# Reading a minibinder's interface with an Acb2/Tad1 protein

The starting design is a 94-residue minibinder that lays two helices against a helical surface of its target, an Acb2/Tad1 hairpin domain-containing protein from Bacillales.

Target sequence: MSNTCFKCGKSEVMTEFCSDCLLGTSKIENNFKYHSPKEGQPKKYEDIREKAKELAYLIDELCPNSREKSVAMTELETAVMWANASIARN

Starting sequence: SEEEKEEILDTLYKYLELLKIEYEIADDEDLMDMIKEDLSIITRHVKELHDDFDDEFDELKKNANKADSPKELKKSVKDYIKLMKKVIEDVENN

Folding the sequences together gives this model.
């Protein structure tokens, strides 16, 4: 079912807002928003965690269930912890 | 086997070193959520390696998640370090 953007009226969008209006809204919210501890978390940690999650999904899809797959997931989680520690200490 | 024991110990020492770093940085309020998530991950990994201390780790995880200040979280990380040393000692002696 398609939607019409509530802000600009562009049709055939999959959400309440089109990509351009959604991006603009997000920028305004970030620029004028009070920074809470959760919202002030460094972008570097978020970027690493999101990419690791993408890789975890790919491993889950491509690799047969096996001990080696389980080890790969564990090592990926551990690698993220070390990467975060590197950012936090330096 | 002795080879499996050495692999477990290598992993446990790796987590111990990571916990020491977590203790060092726990004063930063902005890192509290990251540290809590890391403690949860370490808890799950250690339980998979050596399940004799599961109840103790569950209690520490509960306490860490309740922490509302860097001081409280830093104490929780210190308790994790103490427990991890006990796990390592138990593995070495068995």
């Amino acid at each position: 079912m398609s939607n019409t953007c509530f802000k600009c009226g562009k049709s055939e969008v999959m959400t309440e807002f089109c990509s351009d209006c959604l991006l603009g809204t997000s920028k305004i919210e970030n620029n004028f928003k009070y920074h809470s501890p959760k919202e002030g978390q460094p972008k570097k940690y978020e970027d690493i965690r999101e990419k690791a999650k993408e890789l975890a999904y790919l491993i889950d899809e491509l690799c047969p269930n096996s001990r080696e797959k389980s080890v790969a997931m564990t090592e990926l989680e551990t690698a993220v912890m070390w990467a975060n520690a590197s950012i936090a200490r330096n | 086997s002795e080879e499996e024991k050495e692999e477990i110990l290598d992993t446990l020492y790796k987590y111990l070193e990571l916990l020491k770093i977590e203790y060092e940085i726990a004063d930063d309020e902005d890192l509290m959520d990251m540290i809590k998530e890391d403690l949860s991950i370490i808890t799950r990994h250690v339980k998979e390696l050596h399940d004799d201390f599961d109840d103790e780790f569950d209690e520490l995880k509960k306490n860490a998640n309740k922490a509302d200040s860097p001081k409280e979280l830093k104490k929780s990380v210190k308790d994790y370090i103490k427990l991890m040393k006990k796990v390592i000692e138990d593995v070495e002696n068995n």

Binder helix 1 covers target Trp82 and reaches Arg89, while helix 2 runs past target Tyr45, Asn84 and Glu77. Both meet target Met81. All structures and binding outcomes here come from computation, not measurement.

Every substitution is in the binder, and each mutant is built from and compared with the parent, the best design so far.

## Mutant 1

Problem: Ile21 in helix 1 rests on target Trp82 and Arg89, and Met34 in helix 2 on target Tyr45 and Asn84. What do Ile21Trp and Met34Asn do?

Solution: Predicted affinity is far lower, and no reliable binding mode emerges. Crowding by tryptophan or lost methionine packing could be responsible.

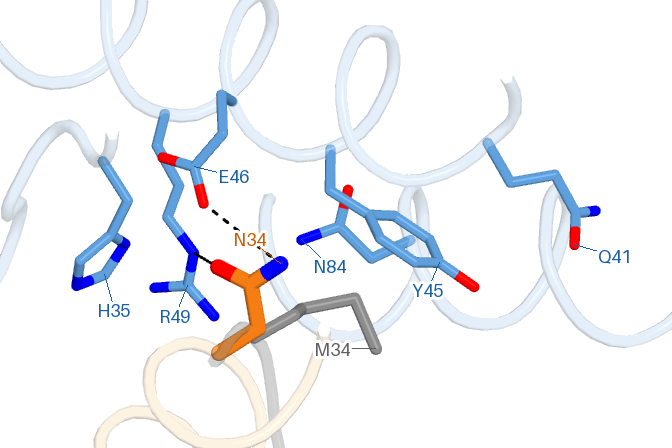
Met34Asn (old side chain gray, new orange) is shown with target residues (blue) including Tyr45 and Asn84. Throughout, dashed lines are the polar contacts of just the one model drawn; the discussion ignores those that don't recur across predictions.

## Mutant 2

Problem: Glu24 and Arg44 form salt bridges with target Arg89 and Glu77, respectively; Ile42 touches target Met81, and binder Glu29 has no steady partner. What follows from Glu24Asp, Glu29Ala, Ile42Gly and Arg44Pro?

Solution: The calculation strongly disfavors them and cannot place the binder confidently. Glycine and proline may destabilize helix 2, and both salt bridges are at risk.

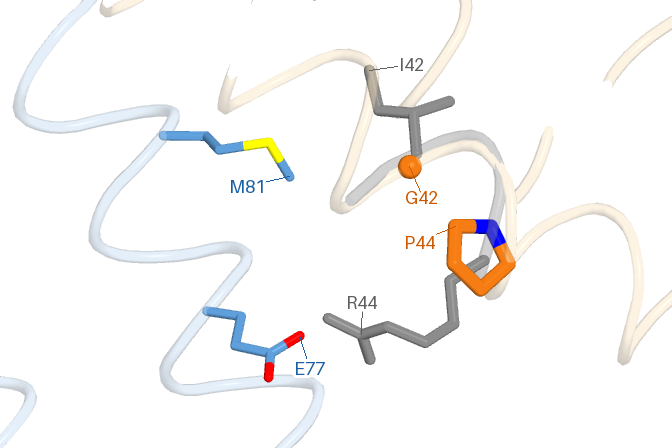
Ile42Gly and Arg44Pro are overlaid on the parent's pose near target Glu77 and Met81.

## Mutant 3

Problem: Met34 lies against target Tyr45 and Asn84. How does Met34Ser fare alone?

Solution: It is predicted to weaken binding, leaving the pose uncertain. Serine probably lacks the reach and nonpolar surface to cover the tyrosine ring.

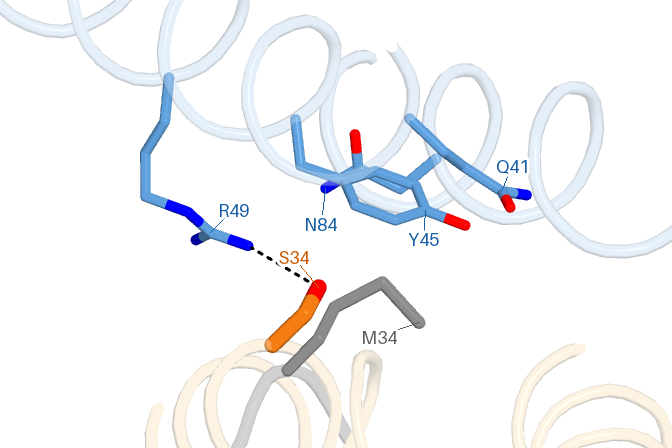
Met34Ser appears near target Tyr45 and Asn84.

## Mutant 4

Problem: Ile21 contacts target Trp82 and Arg89. What is the effect of Ile21Asp?

Solution: The predicted effect is negative, with no dependable pose. Although arginine offers an opposite charge, this site likely needs a well-fitting nonpolar side chain.

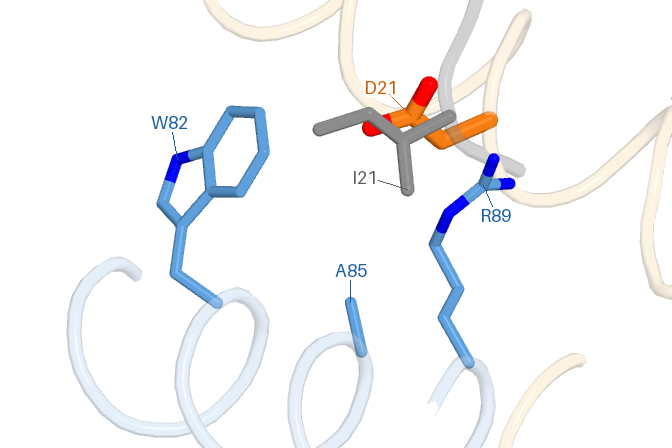
Ile21Asp is drawn with target Trp82, Ala85 and Arg89.

## Mutant 5

Problem: Asp30 in helix 2 grazes target Pro37. Does Asp30Asn matter?

Solution: Predicted affinity is about the same, so the parent stays. Asparagine makes no lasting contact, and the charge seems dispensable.

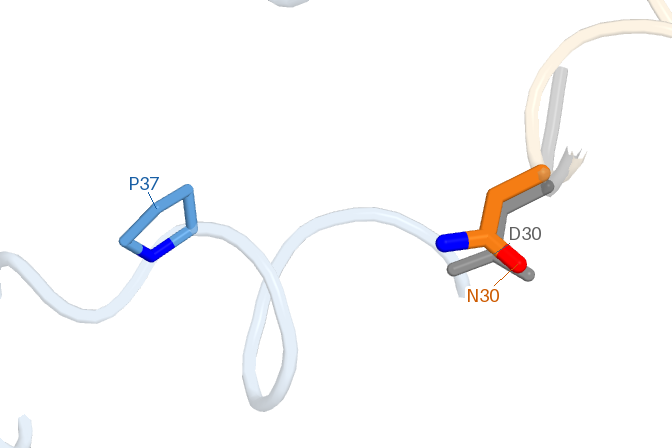
Asp30Asn is shown with target Pro37.

## Mutant 6

Problem: Asp38 in helix 2 sits against target Met81. What does Asp38Ile do?

Solution: It is expected to reduce affinity, and the pose is unresolved. With polar target Asn84 nearby, the site may suit a small polar group despite the methionine.

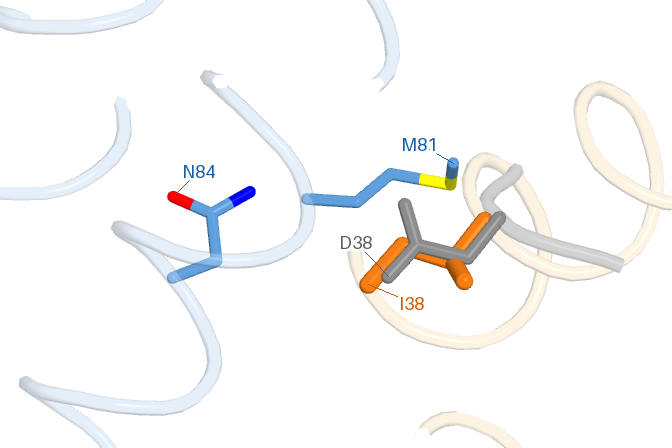
Asp38Ile appears beside target Met81 and Asn84.

## Mutant 7

Problem: Ile21 meets target Trp82 and Arg89, Asp38 meets target Met81, and Arg44 pairs with target Glu77; binder Asp33 has no steady contact. How do Ile21Leu, Asp33Asn, Asp38Tyr and Arg44Gln fare?

Solution: Predicted affinity is lower, without a trustworthy pose. Tyrosine's bulk and the missing salt bridge are plausible causes that cannot be separated.

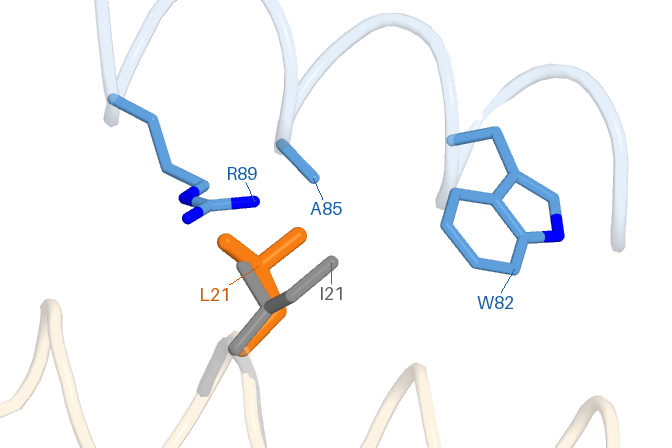
Ile21Leu is overlaid on the parent's pose near target Trp82, Ala85 and Arg89.

## Mutant 8

Problem: In helix 1, Lys14 contacts target Glu75, Thr78 and Trp82, and Leu18 contacts target Met81 and Trp82. Binder Leu31 and Met34 share target Tyr45. What do Lys14Arg, Leu18Val, Leu31Val and Met34Leu do?

Solution: Together they are predicted to weaken binding, and no clear pose results. Each keeps its chemical class, suggesting that shape matters too.

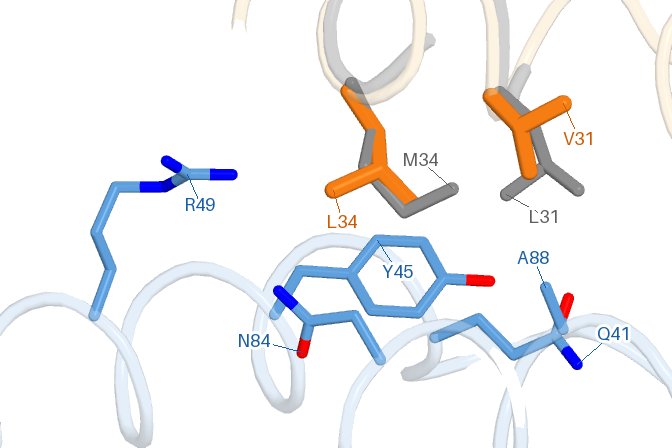
Met34Leu and Leu31Val are drawn near target Tyr45, Asn84 and Ala88.

## Mutant 9

Problem: Leu18 nestles against target Met81 and Trp82. What happens with Leu18Phe?

Solution: It is disfavored by the calculation, which finds no convincing placement. The rigid ring may be too large for the space that leucine fills.

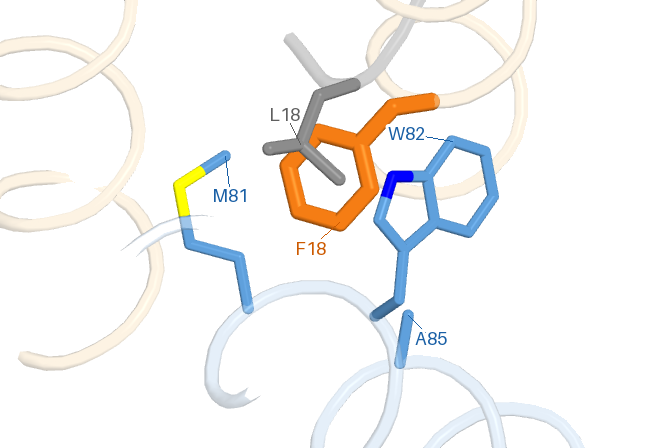
Leu18Phe is shown with target Met81, Trp82 and Ala85.

## Mutant 10

Problem: Asp10 in helix 1 has no steady target partner. What does Asp10Asn change?

Solution: The predicted effect is neutral, and the parent stays. Asparagine also lies outside the interface.

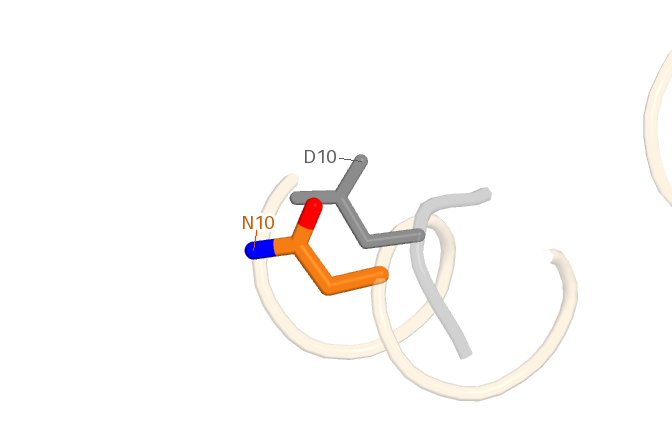
Asp10Asn has no target residue close enough to draw.

## Mutant 11

Problem: Tyr13 in helix 1 makes no lasting target contact. How does Tyr13Lys fare?

Solution: Predicted affinity hardly moves, so the starting design remains the parent. Lysine finds no partner either.

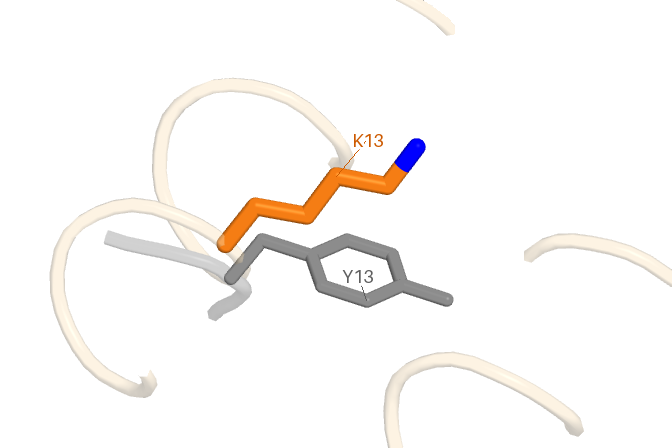
Tyr13Lys appears with no target residue nearby.

## Mutant 12

Problem: Tyr15 in helix 1 brushes target Thr74, Thr78 and Met81. What follows from Tyr15Lys?

Solution: It is expected to enhance affinity and is carried forward. Lysine only grazes target Thr78, but binder Asp30, Asp33 and Glu37 gain contacts with target Gly40, Lys38 and His35, respectively. Removing the ring may let the helices settle differently.

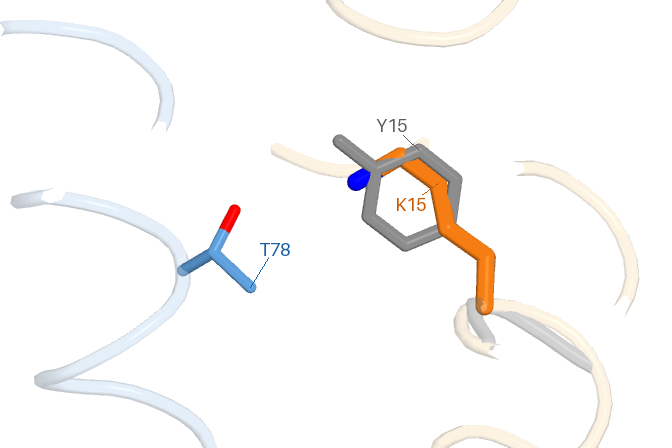
Tyr15Lys is shown near target Thr78, with the old binder overlaid on the new pose.

## Mutant 13

Problem: Ile25 in helix 1 touches target Ala88, and Leu31 in helix 2 touches target Tyr45. What do Ile25Val and Leu31His do?

Solution: Predicted affinity is higher, and both are kept. Valine meets target Ala88 and Arg89. Histidine lies against target Tyr45 and Ala88 and hydrogen-bonds to target Gln41 and Tyr45. A ring that both packs and bonds may suit this partly polar patch, though neither substitution is tested alone.

The helix 2 contacts gained in mutant 12 give way to others: Asp30 meets target Pro42, Glu37 meets target Arg49, and Asp38 hydrogen-bonds to target Asn84.

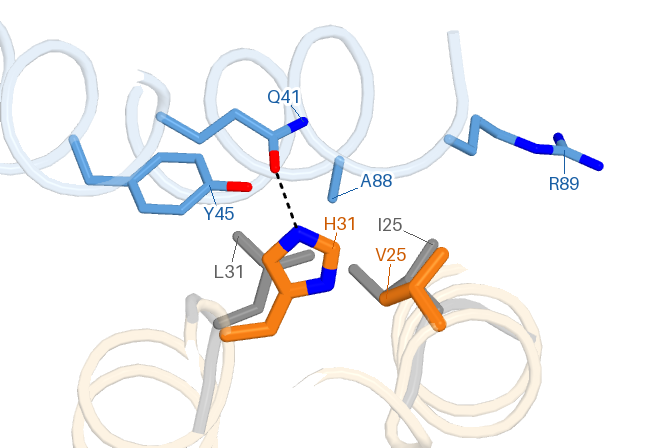
Leu31His and Ile25Val are drawn with target Gln41, Tyr45, Ala88 and Arg89.

## Mutant 14

Problem: Lys14 now only skims target Trp82, Ile41 rests on target Met81, and binder Glu22 and Asp33 lack steady contacts. How do Lys14Glu, Glu22Phe, Asp33Glu and Ile41Thr fare?

Solution: The set is predicted to strengthen binding, giving a new parent. Glu14 packs against and hydrogen-bonds to target Trp82, Phe22 covers target Ala85, Thr41 retains target Met81, and Glu33 brushes target His35. Binder Lys15 gains a hydrogen bond to target Thr78. Accepting a bond from tryptophan's ring NH and burying alanine could both help, but the credit cannot be divided.

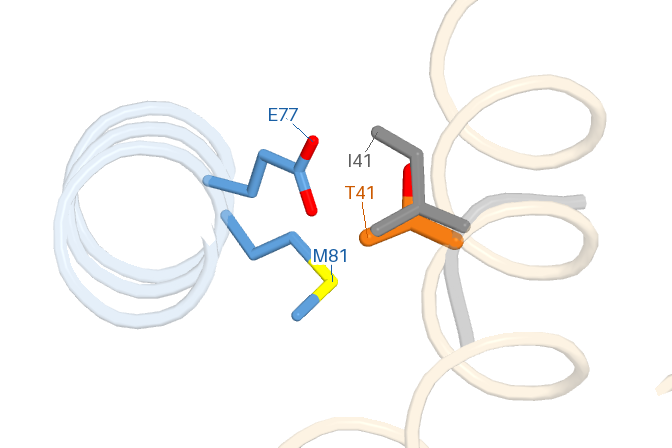
Ile41Thr appears beside target Glu77 and Met81.

## Mutant 15

Problem: In helix 2, Asp30 contacts target Pro42 and Glu33 grazes target His35. What do Asp30Val and Glu33Tyr change?

Solution: Predicted affinity is essentially unchanged, and neither is kept. Valine retains target Pro42, while tyrosine spreads over target His35, Ser36 and Pro37. Extra contact here apparently adds little.

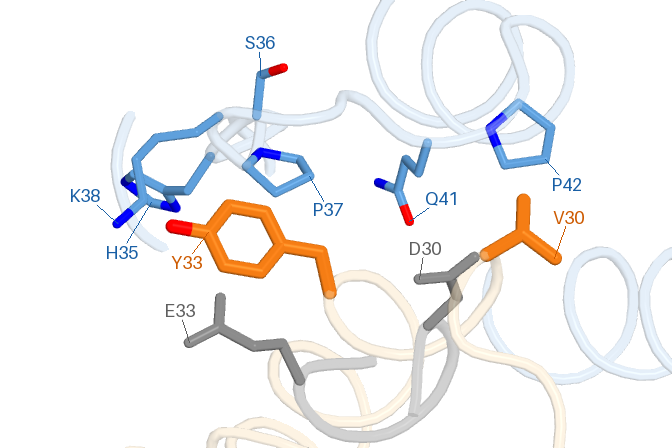
Asp30Val and Glu33Tyr are shown near target His35, Ser36, Pro37 and Pro42.

## Mutant 16

Problem: Glu17 in helix 1 leans on target Trp82, and Glu48 in helix 2 skims target Thr74. What follows from Glu17Trp and Glu48Asn?

Solution: The calculation shows no clear preference, so the parent stays. Tryptophan keeps the same partner and asparagine has none, suggesting little change at the interface.

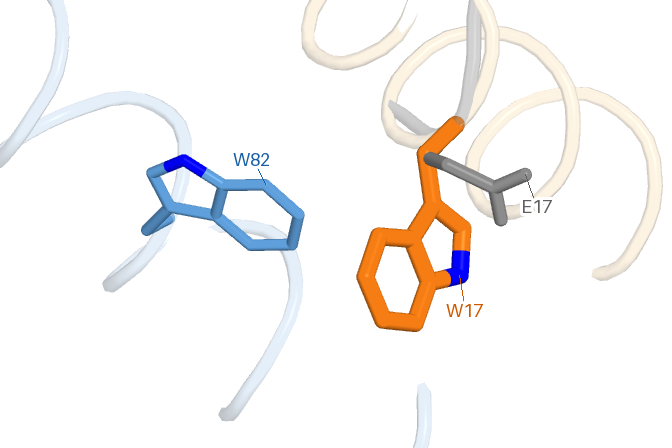
Glu17Trp is drawn beside target Trp82, with the old binder overlaid on the new pose.

## Mutant 17

Problem: Thr11 in helix 1 has no steady target contact. What does Thr11Lys do?

Solution: The predicted effect is positive, and the substitution is kept. Lys11 has no steady partner either, while binder Lys15 trades its hydrogen bond to target Thr78 for packing against target Met81. These contacts do not clearly explain the gain.

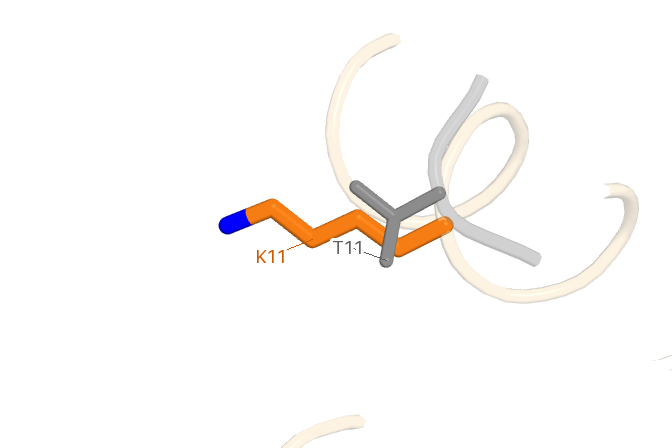
Thr11Lys is shown with no target residue in drawing range.

## Mutant 18

Problem: Ser69 sits in a binder loop without lasting target contact. How does Ser69Thr fare?

Solution: Predicted affinity stays level, and the parent is retained. Threonine remains off the interface; binder Lys11 gains a salt bridge to target Glu75 without evident benefit.

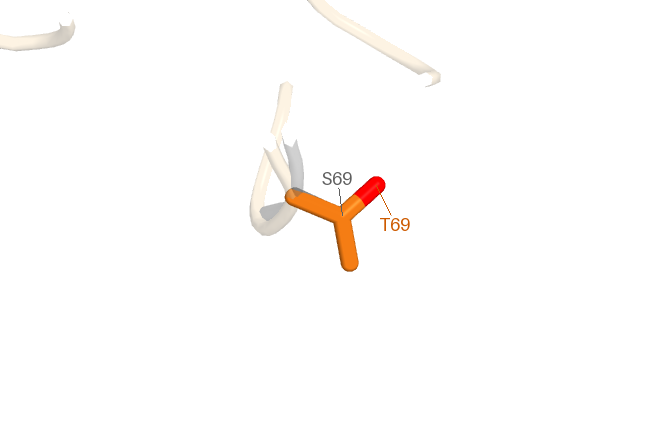
Ser69Thr appears with the old binder overlaid on the new pose and no target residue nearby.

## What this target wants

The best design is mutant 17, with a confidently modelled interface and far higher predicted affinity than the start. It carries Thr11Lys, Lys14Glu, Tyr15Lys, Glu22Phe, Ile25Val, Leu31His, Asp33Glu and Ile41Thr.

Final sequence: SEEEKEEILDKLYEKLELLKIFYEVADDEDHMEMIKEDLSTITRHVKELHDDFDDEFDELKKNANKADSPKELKKSVKDYIKLMKKVIEDVENN

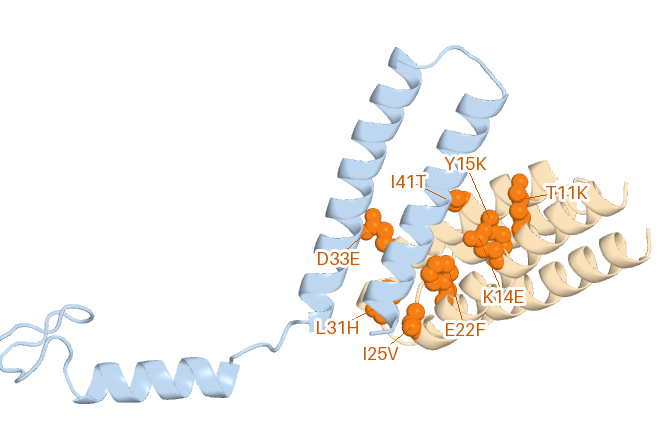
The final complex shows the target in pale blue, the binder in pale orange and the substituted side chains as orange spheres.

The predictions favor a closely fitted nonpolar core: binder Leu18 against target Met81 and Trp82, binder Ile21 against target Ala85 and Arg89, and binder Met34 against target Tyr45. They also favor small, polar Asp38 facing target Asn84, and lysines at binder positions 11 and 15.

Other preferences rest on combined substitutions. These include hydrogen-bonding side chains at binder positions 14 and 31, for target Trp82 and Tyr45, and nonpolar ones at 22, 25 and 42. Salt bridges from binder Glu24 and Arg44 to target Arg89 and Glu77 also persist in the best design.

The calculations disfavor a bulky ring at binder position 18, negative charge at 21, a short polar side chain at 34 and a larger hydrophobic one at 38. Glycine and proline within helix 2 are probably also best avoided.